Antibody Fv variants against a pyrin domain-containing protein

The target was a pyrin domain-containing protein from Characoidei, possibly a single domain of it: MNIYSDYYTALEELNAEELKRFQWHLVQGVLDGKPPMAKVKVEGVSLDETVTQLMQFYDDKVAVNVTMTALRRMNQNQLARQLDQVLISGNGPPSSPSVTCNP

The starting Fv, numbered sequentially along each chain, was: VH: EVQLQQSGPELVKPGASVKMSCKASGYTFTNSYMHWVKQKPGQGLEWIGYIDPDNGRTKYNEKFKGKATLTSDKSSSTAYMELSSLTSEDSAVYYCARSSKEAYWGQGTLVTVSA VL: DIVMTQSPATLSVTPGDRVSLSCRASQSIRLLLHWYRQKSHESPRLLIKYATTLASGIPSRFSGSGSGSDFTLSINSVEPEDVGVYYCQNLYGPSYTFGSGTKLEIK

Computed backbone of the complex, before any changes:
């Protein structure tokens, strides 16, 4: 079970140039303490394959954080917000952001 | 090894509520969403929703809004589902399933709603 | 919601047969489909990820094909342990709907 489609829907708005930049960030590494993706896995591949490789390489929640961080570094802050909203648009309780993340 | 241990079977009356648990081990609980799935006896699978265990946010199948409530406790690495206003249509096995690159399912919790 | 239609509902076979199970989505879901097998009194087990990728620990007699709206699970030589119900699952969303299942039986 995973959340692949919520990802794909959010990232469909990237054009070819933006996809290449996104892939570049994945190779450089976006989260401290998490390995970057291998260049051979993501360079020059379609959006479908990029998302598939992401979800195979990281656990899904880590993949979300990597994706949102990469999008923000690209100044794609609107897409980062769209991804966050798609993944959290349910009926659950309000989140508490006070928890410090440590790798 | 990844393990999802679900709470035992429940026999409940119509109109009551039930809360079941899914205890995770063998991975970092907050790194994966937790999904819940319903299977009525002799029938197929229905996706209920998922929870982000890091912040408690959820996404529900519209059919289960108002019926199911998903929560989690990261200090005990346990996800919960509560079903309210039970009817015979709620009699099913309920599975928790880790959302990850490797799919892991709990053993299921049988809920039987009987007058 | 995306409707996942599986056929046939029941498939009775002899050990050693090659079989194909069909799953059709009501709209394109690209490659966003998983296949599961559920044996009697067990939880579902993932067989195929993303339409074509064999899951860890699954025998190579299983394979998946298709994209868009038409998908096939193949078993190239059925074994008695393969008895169970096979489900496809839509990963495109917004609800991650399952097909109704194909029951595989041994004659």
């Amino acid at each position: 079970m995973n959340i692949y489609s919520d990802y794909y829907t959010a990232l469909e708005e990237l054009n070819a140039e933006e996809l290449k930049r996104f892939q570049w960030h994945l190779v450089q590494g976006v989260l401290d303490g998490k390995p970057p993706m291998a260049k051979v896995k993501v360079e020059g591949v379609s959006l479908d394959e990029t998302v598939t490789q992401l979800m195979q390489f990281y656990d899904d929640k880590v993949a979300v954080n990597v994706t949102m961080t990469a999008l923000r570094r690209m100044n794609q802050n609107q897409l980062a917000r769209q991804l966050d909203q798609v993944l959290i648009s349910g009926n659950g309780p309000p989140s508490s952001p006070s928890v410090t993340c440590n790798p | 090894e990844v393990q999802l241990q679900q709470s035992g079977p429940e026999l409940v009356k119509p109109g009551a509520s039930v809360k079941m648990s899914c205890k995770a081990s063998g991975y970092t609980f907050t790194n994966s969403y937790m999904h819940w799935v319903k299977q009525k006896p002799g029938q197929g699978l229905e996706w209920i929703g998922y929870i982000d265990p890091d912040n408690g946010r959820t996404k529900y199948n519209e059919k289960f809004k108002g019926k199911a409530t998903l929560t989690s406790d990261k200090s005990s690495s346990t996800a919960y589902m509560e079903l309210s206003s039970l009817t015979s249509e709620d009699s099913a096995v309920y599975y928790c399933a880790r959302s990850s690159k490797e799919a892991y399912w709990g053993q299921g919790t049988l809920v039987t709603v009987s007058a | 919601d995306i409707v996942m239609t599986q056929s046939p509902a029941t498939l009775s076979v002899t050990p050693g047969d090659r079989v194909s199970l069909s799953c059709r989505a009501s709209q394109s879901i690209r490659l966003l489909l998983h296949w599961y097998r559920q044996k009697s009194h067990e939880s579902p087990r993932l067989l195929i990820k993303y339409a074509t990728t064999l899951a860890s620990g699954i025998p190579s007699r299983f394979s998946g094909s298709g994209s868009g709206s038409d998908f096939t699970l193949s078993i190239n030589s059925v074994e008695p342990e393969d008895v169970g119900v096979y489900y496809c699952q839509n990963l495109y969303g917004p609800s991650y709907t399952f097909g109704s299942g194909t029951k595989l039986e041994i004659k």

All structures and outcomes described here were computed, and none was confirmed by experiment.

Judged against the starting design, light-chain Y50->F conferred improved predicted binding. In CDR-L2, the tyrosine had hydrogen-bonded to target N2 and rested against Y4, T52 and Q56. Phenylalanine gave up N2 and Y4 but lay along the target helix at T52, M55 and Q56. A ring without a hydroxyl probably suited the methionine and the carbon-rich parts of its neighbours. This variant became the reference, the best design so far and the base for further changes.

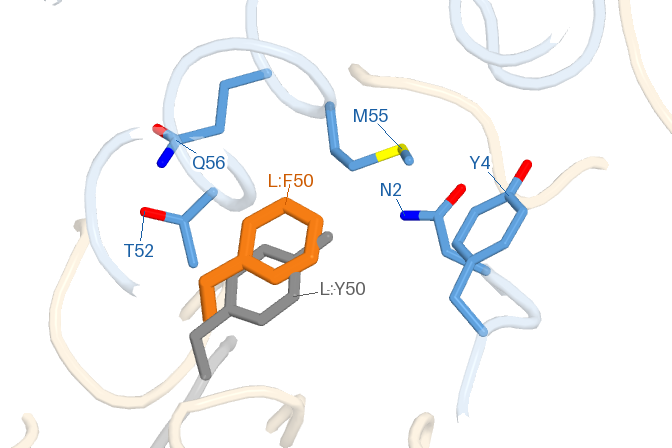
Light-chain Y50->F near target N2, T52, M55 and Q56, with the old side chain gray, the new one orange and target residues blue. Here and below, any dashes link polar atoms that lie close in one sampled model; the discussion ignores those that don't recur across predictions.

The next variant combined light-chain R30->Y, F50->W, L91->P and Y92->L, and was predicted to be a looser binder than the reference. In CDR-L1, Y30 traded the arginine's salt bridges with target E12 and D48 for a hydrogen bond to E49. W50 reached nothing that phenylalanine had not. In CDR-L3, P91 met target N2, while L92 touched Y4 and S5 but lost the backbone hydrogen bond to S5. The missing charge pairing was a plausible cause, though no change was isolated.

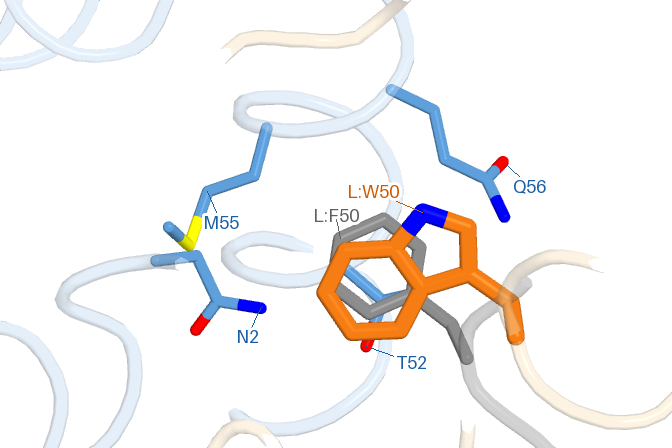
Light-chain F50->W with target T52, M55 and Q56.

In comparison to the reference, the binder carrying heavy-chain Y33->K showed a large loss of predicted affinity. This CDR-H1 ring had sat against target I3, D60 and K61, with its backbone hydrogen-bonded to D60. The lysine variant could not be placed reliably on the target, so its contacts were unknown. A flexible positive side chain may have been a poor neighbour for the greasy I3 and the like-charged K61.

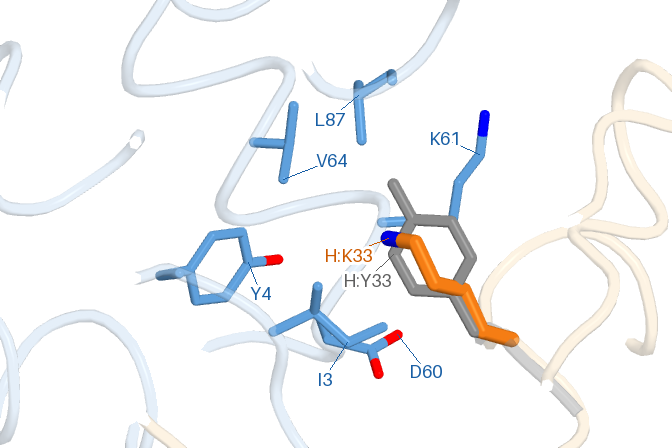
Heavy-chain Y33->K laid onto the earlier design's pose, with target I3, D60 and K61.

After heavy-chain Y33->F, S99->L, S100->P and K101->P, the predicted affinity was about the same, and the reference was retained. F33 preserved the tyrosine's contacts. In CDR-H3, the serines' hydrogen bonds to target M1 and D60 disappeared, with L99 making no lasting contact and P100 only grazing Y4. P101 extended the lysine's contact with target Q56 to Y58 and D59. The serine bonds seemed dispensable, unless gains elsewhere masked their loss.

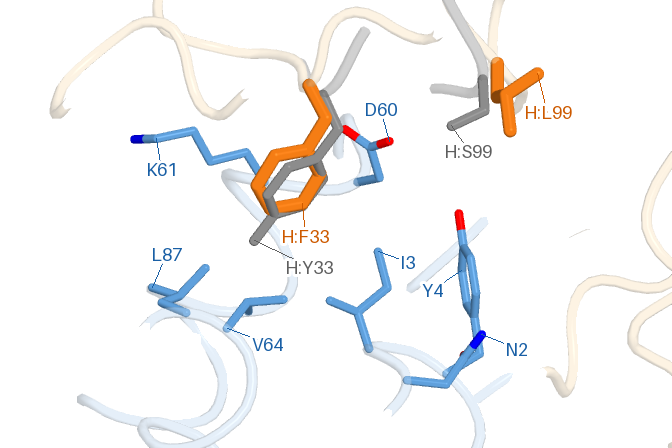
Heavy-chain Y33->F and S99->L with target I3, Y4, D60 and K61.

The light-chain L31->F variant was predicted to bind less strongly than the reference. The CDR-L1 leucine had leaned on target T52, and phenylalanine reached D48 as well, while heavy-chain K101 lost touch with target Q56. The larger ring may have disturbed the fit along this helix, but the contacts did not clearly explain the loss.

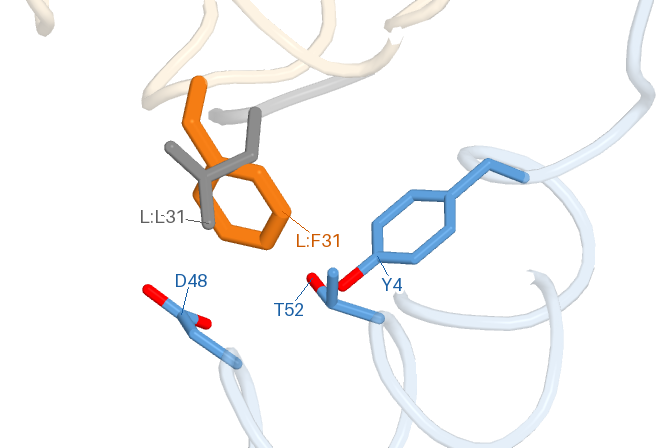
Light-chain L31->F with target Y4, D48 and T52.

Judged against the reference, light-chain Y92->T conferred diminished predicted binding. Tyrosine had lain against target S5 and hydrogen-bonded to it through the backbone, whereas threonine only brushed it. Light-chain G93 picked up a backbone bond to S5, and light-chain F50 lost contact with target Q56. A short, branched side chain may have subtly reshaped CDR-L3.

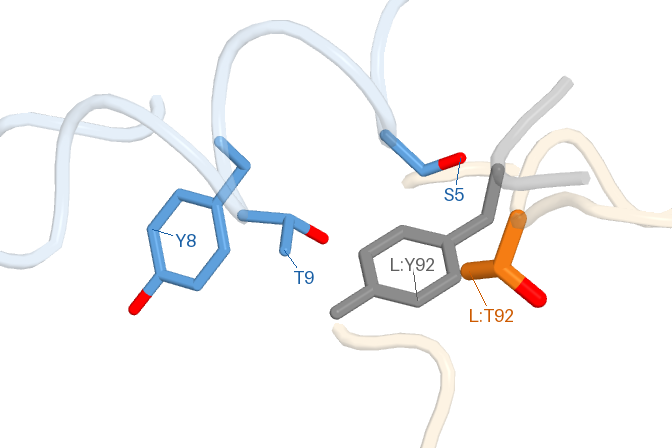
Light-chain Y92->T with target S5, Y8 and T9.

Heavy-chain Y33->F was then evaluated alone, and the resulting binder was modelled as about as tight as the reference. Phenylalanine kept the contacts with target I3, D60 and K61 and the backbone bond to D60. The hydroxyl therefore appeared to add little in this setting, and the reference kept its tyrosine.

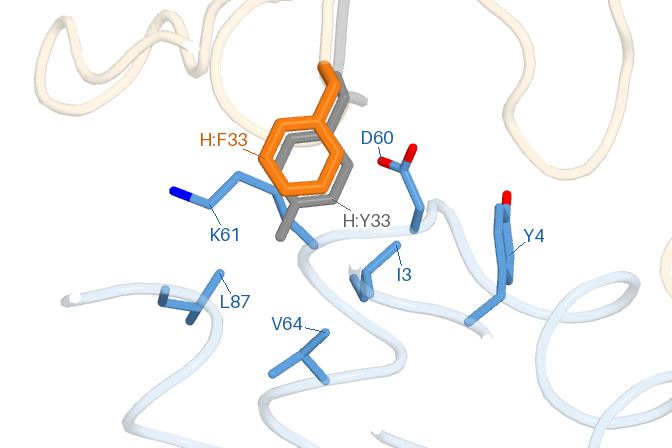
Heavy-chain Y33->F with target I3, D60 and K61.

In comparison to the reference, the binder carrying heavy-chain R57->Y showed a gain in predicted affinity. In CDR-H2, arginine had formed a salt bridge with target D84 and touched I88. Tyrosine instead lay against target M1 and hydrogen-bonded to its backbone. Heavy-chain Y33 and Y50 also made new contacts with M1, and Y33 bonded to the backbone of target L87. Gathering aromatic rings around the target's first residue apparently outweighed the loss of both the D84 bridge and the one between heavy-chain D54 and target K61. This variant became the reference.

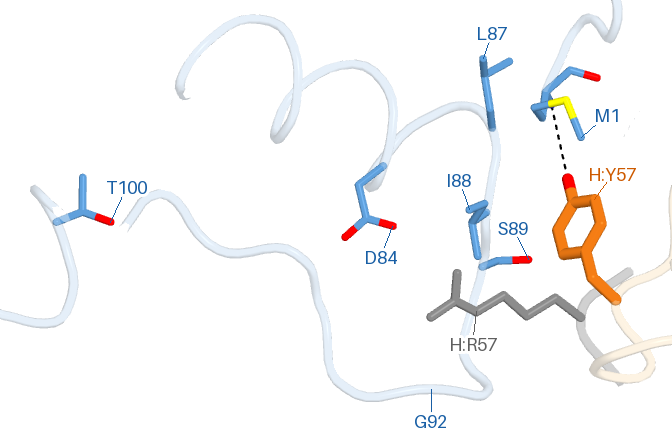
Heavy-chain R57->Y with target M1, D84, L87 and I88.

After heavy-chain Y50->F and light-chain R30->Q, L31->V and Y92->W, the predicted affinity was lower. Heavy-chain F50 stayed against target M1 and I3 but had no hydroxyl to bond with the M1 backbone. In the light chain, Q30 still met target Y8 but could not replace the salt bridges to E12 and D48, the shorter V31 drew back from D48 and T52, and W92 behaved like tyrosine. Any of the lost contacts could have contributed.

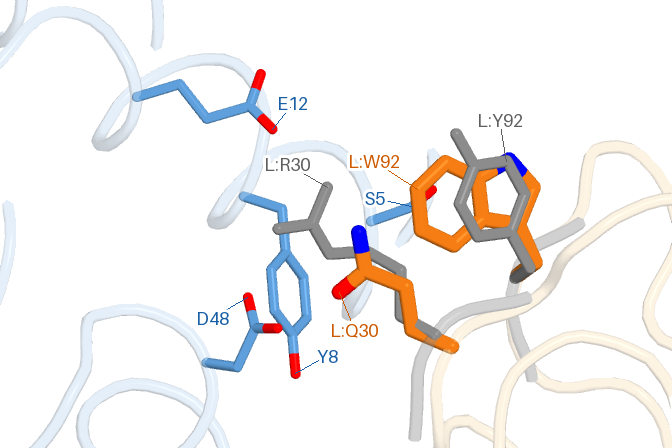
Light-chain R30->Q and Y92->W with target S5, Y8, E12 and D48.

The variant with heavy-chain D54->Y, K59->T and S100->Y and light-chain L91->I was predicted to bind far less strongly than the reference. Y54 made fuller contact with target K61, but T59 lost the lysine's hydrogen bonds to M1 and N2. Y100 exchanged the serine's bonds to target D60 for contact with Y4, from which I91 largely withdrew. Heavy-chain Y33, Y50 and Y57 also lost interactions with M1. The hold on the target's N-terminus seemed to have loosened, though no single change could be blamed.

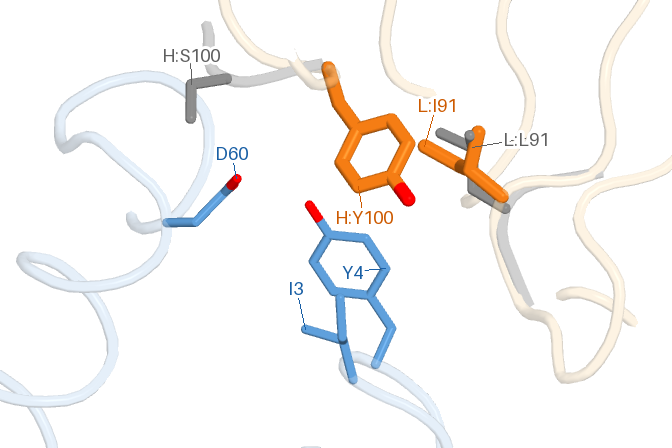
Heavy-chain S100->Y and light-chain L91->I with target I3, Y4 and D60, the old binder laid onto the new pose.

Judged against the reference, heavy-chain S99->F, S100->A and A103->P with light-chain T52->S conferred improved predicted binding. F99 lost the serine's hydrogen bond to target Y4 and only skimmed that residue, while A100 left D59 and D60 to sit against Y4. Positions 103 and 52 made no lasting target contact before or after. Elsewhere, heavy-chain H35 gained a hydrogen bond to target Y4, and heavy-chain Y33 and K101 gained backbone bonds to D60 and M55, respectively. A less polar, stiffer CDR-H3 may have seated better around Y4, but the credit belonged to the group. All four changes entered the reference.

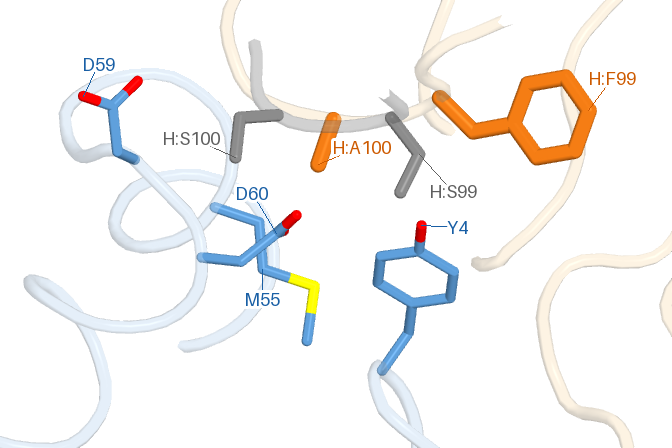
Heavy-chain S99->F and S100->A with target Y4, M55, D59 and D60.

The next variant carried heavy-chain S32->R, Y57->F and K101->R with light-chain P94->S, and was predicted to be a looser binder than the reference. R32 formed new salt bridges with target D59 and D60, but heavy-chain R98 lost its own to D59. R101 largely reproduced the lysine's contacts, and position 94 remained marginal. Heavy-chain F57 left target M1 for G90 and N91, and heavy-chain Y50 and K59 lost their bonds to M1 and N2. The extra positive charge apparently did not offset a weaker hold on the N-terminus.

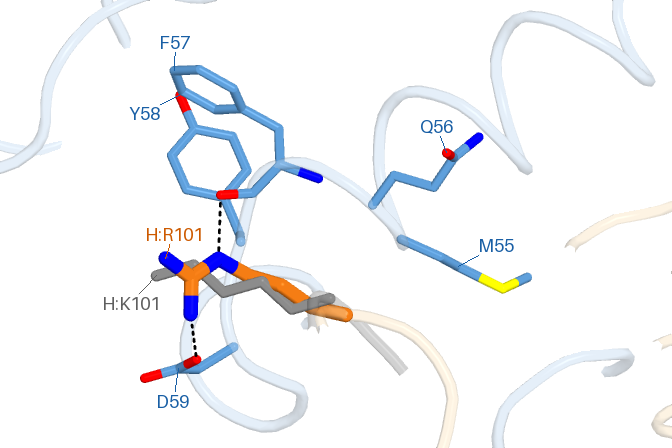
Heavy-chain K101->R with target M55, Q56, F57, Y58 and D59.

In comparison to the reference, the binder carrying heavy-chain Y33->L showed essentially no change in predicted affinity, and was not carried forward. Leucine lost contact with target K61 but kept I3, D60 and the backbone bond. Together with the phenylalanine and lysine variants, this suggested that the position needed hydrophobic bulk, which did not have to be aromatic.

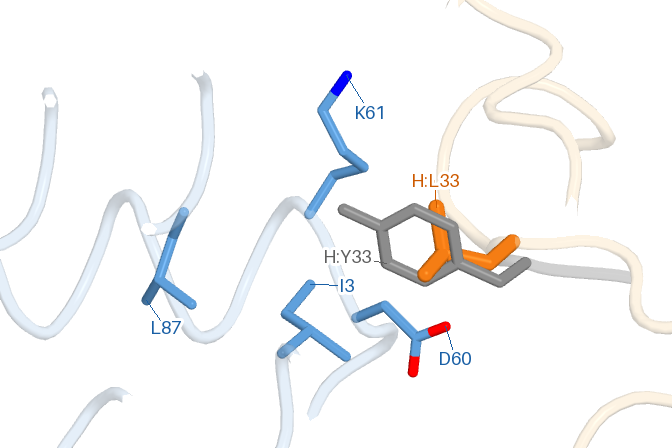
Heavy-chain Y33->L with target I3, D60, K61 and L87.

After heavy-chain S32->Y and D54->E and light-chain Y92->W and Y96->R, the predicted affinity was much lower. Y32 gained a hydrogen bond to target D59, but E54 lost the aspartate's salt bridge with K61. W92 reached target Y8 while losing the backbone bond to S5. In CDR-L3, R96 stayed beside target Y4 without the tyrosine's bond to the I3 backbone, and heavy-chain H35 lost its bond to Y4. Placing a charge beside these hydrophobic residues may have been costly, though it was not tested alone.

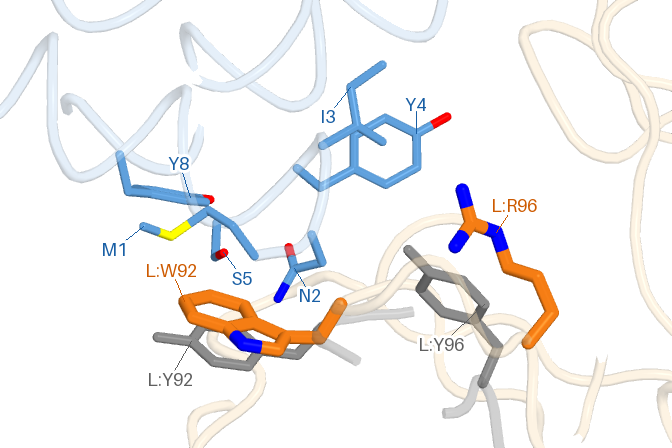
Light-chain Y92->W and Y96->R with target I3, Y4, S5 and Y8.

The heavy-chain R98->K variant was predicted to bind about as strongly as the reference, which stayed in place. At the base of CDR-H3, lysine preserved the salt bridge with target D59, although heavy-chain K101 lost its own and contacts around target Y4 shifted. Either positive side chain seemed able to serve.

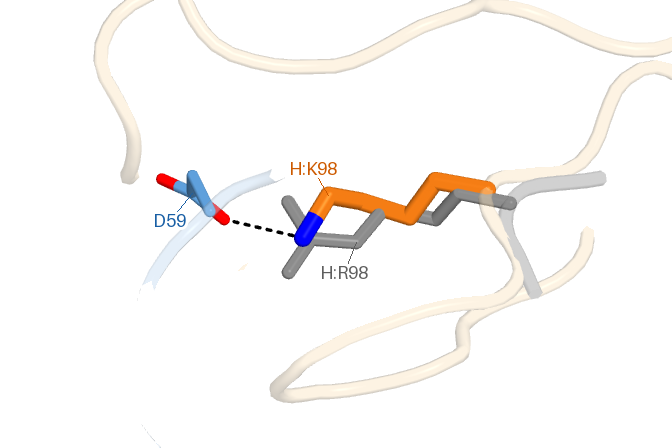
Heavy-chain R98->K with target D59.

Judged against the reference, heavy-chain F99->I with light-chain L31->I, T53->N and Y96->R conferred greatly diminished predicted binding. I99 remained at the fringe of the interface, I31 kept target D48 but lost T52, and N53 met Q56 as threonine had. R96 lost the bond to the target I3 backbone and scarcely reached Y4, while heavy-chain H35 again lost its Y4 bond. A second large loss with R96 strengthened the suspicion against it without isolating it.

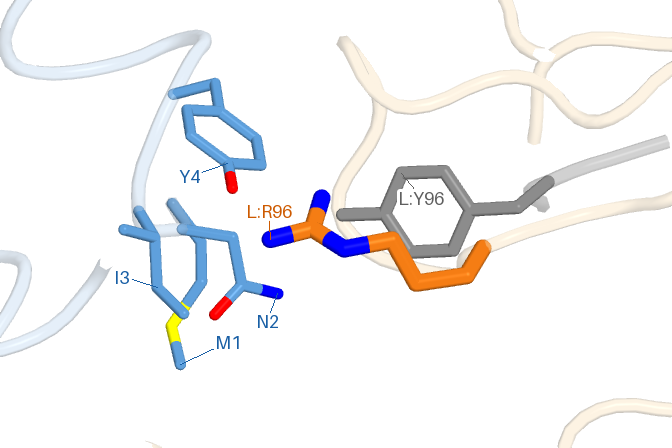
Light-chain Y96->R with target M1, N2, I3 and Y4.

Heavy-chain H35->Y was evaluated with light-chain R30->W, T53->S and Y96->M, and the resulting binder was predicted to be far looser than the reference. Y35 lost the histidine's bond to target Y4, M96 no longer held I3 or Y4, and S53 retreated from Q56. W30 spread over target Y8, E12, L47, D48 and V51 but gave up the salt bridges. Heavy-chain N31 also lost its backbone bonds to target D60 and K61. The broader hydrophobic contact evidently could not rescue the combination.

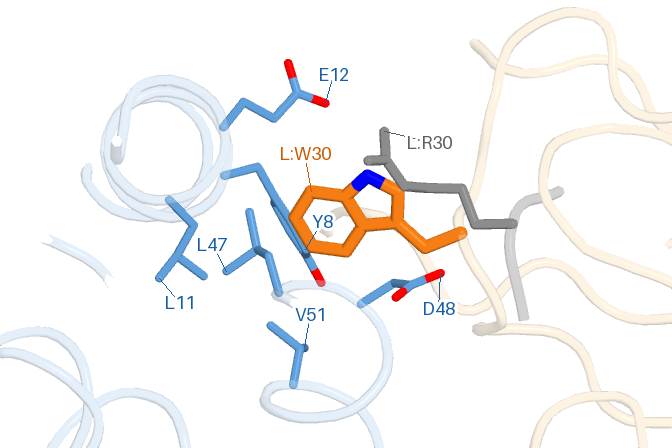
Light-chain R30->W with target Y8, E12, L47, D48 and V51.

In comparison to the reference, the binder carrying light-chain Y92->R showed about the same predicted affinity, and was not adopted. Arginine gave up the contact and backbone bond with target S5 and only grazed Y8. The loss of S5 contact alone was therefore unlikely to explain the earlier threonine result. Side-chain shape or the different reference may have mattered, but the contacts did not settle it.

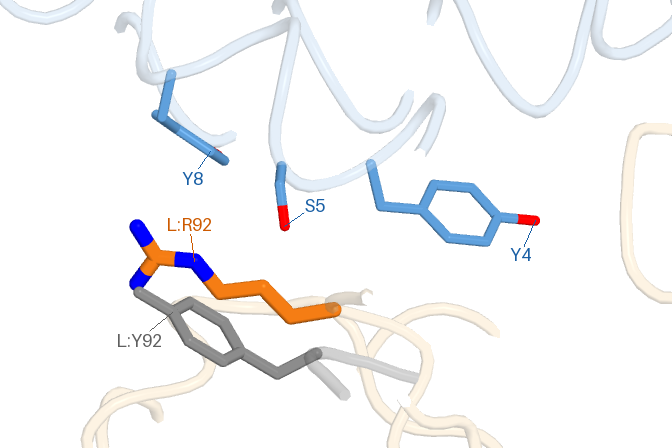
Light-chain Y92->R with target Y4, S5 and Y8.

The best design carried heavy-chain R57->Y, S99->F, S100->A and A103->P and light-chain Y50->F and T52->S. Its interface was modelled with confidence, and its predicted binding was far better than that of the starting design.

The final sequence was: VH: EVQLQQSGPELVKPGASVKMSCKASGYTFTNSYMHWVKQKPGQGLEWIGYIDPDNGYTKYNEKFKGKATLTSDKSSSTAYMELSSLTSEDSAVYYCARFAKEPYWGQGTLVTVSA VL: DIVMTQSPATLSVTPGDRVSLSCRASQSIRLLLHWYRQKSHESPRLLIKFASTLASGIPSRFSGSGSGSDFTLSINSVEPEDVGVYYCQNLYGPSYTFGSGTKLEIK

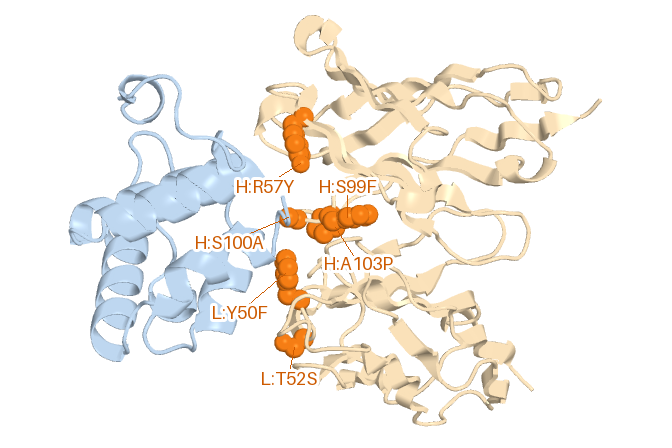
The final complex, with the target pale blue, the binder pale orange and the side chains that differ from the start as orange spheres.

Overall, the predictions favored a largely uncharged, aromatic surface around the target's N-terminal M1 to S5. Heavy-chain Y57 against M1 was supported by a single change, and heavy-chain Y33 against I3 tolerated phenylalanine or leucine but not lysine. Heavy-chain Y50, H35 and A100 and light-chain L91 and Y96 completed this surface, with heavy-chain K59 bonding to target N2. Every variant that replaced light-chain Y96 fared far worse, although always alongside other changes.

Along the target helix from D48 to Q56, the predictions favored phenylalanine over tyrosine at light-chain 50 and leucine over phenylalanine at light-chain 31. The charged patches were met by opposite charges: light-chain R30 for target E12 and D48, heavy-chain R98 (or lysine) and K101 for target D59, and heavy-chain D52 and D54 for target K61. R30 was worth keeping, though the evidence came only from combined changes, whereas the bridge to target D84 was expendable. The predictions argued against threonine at light-chain 92 and, less directly, against arginine at light-chain 96 or adding contacts at the edges at the expense of the hold on target M1, I3 and Y4.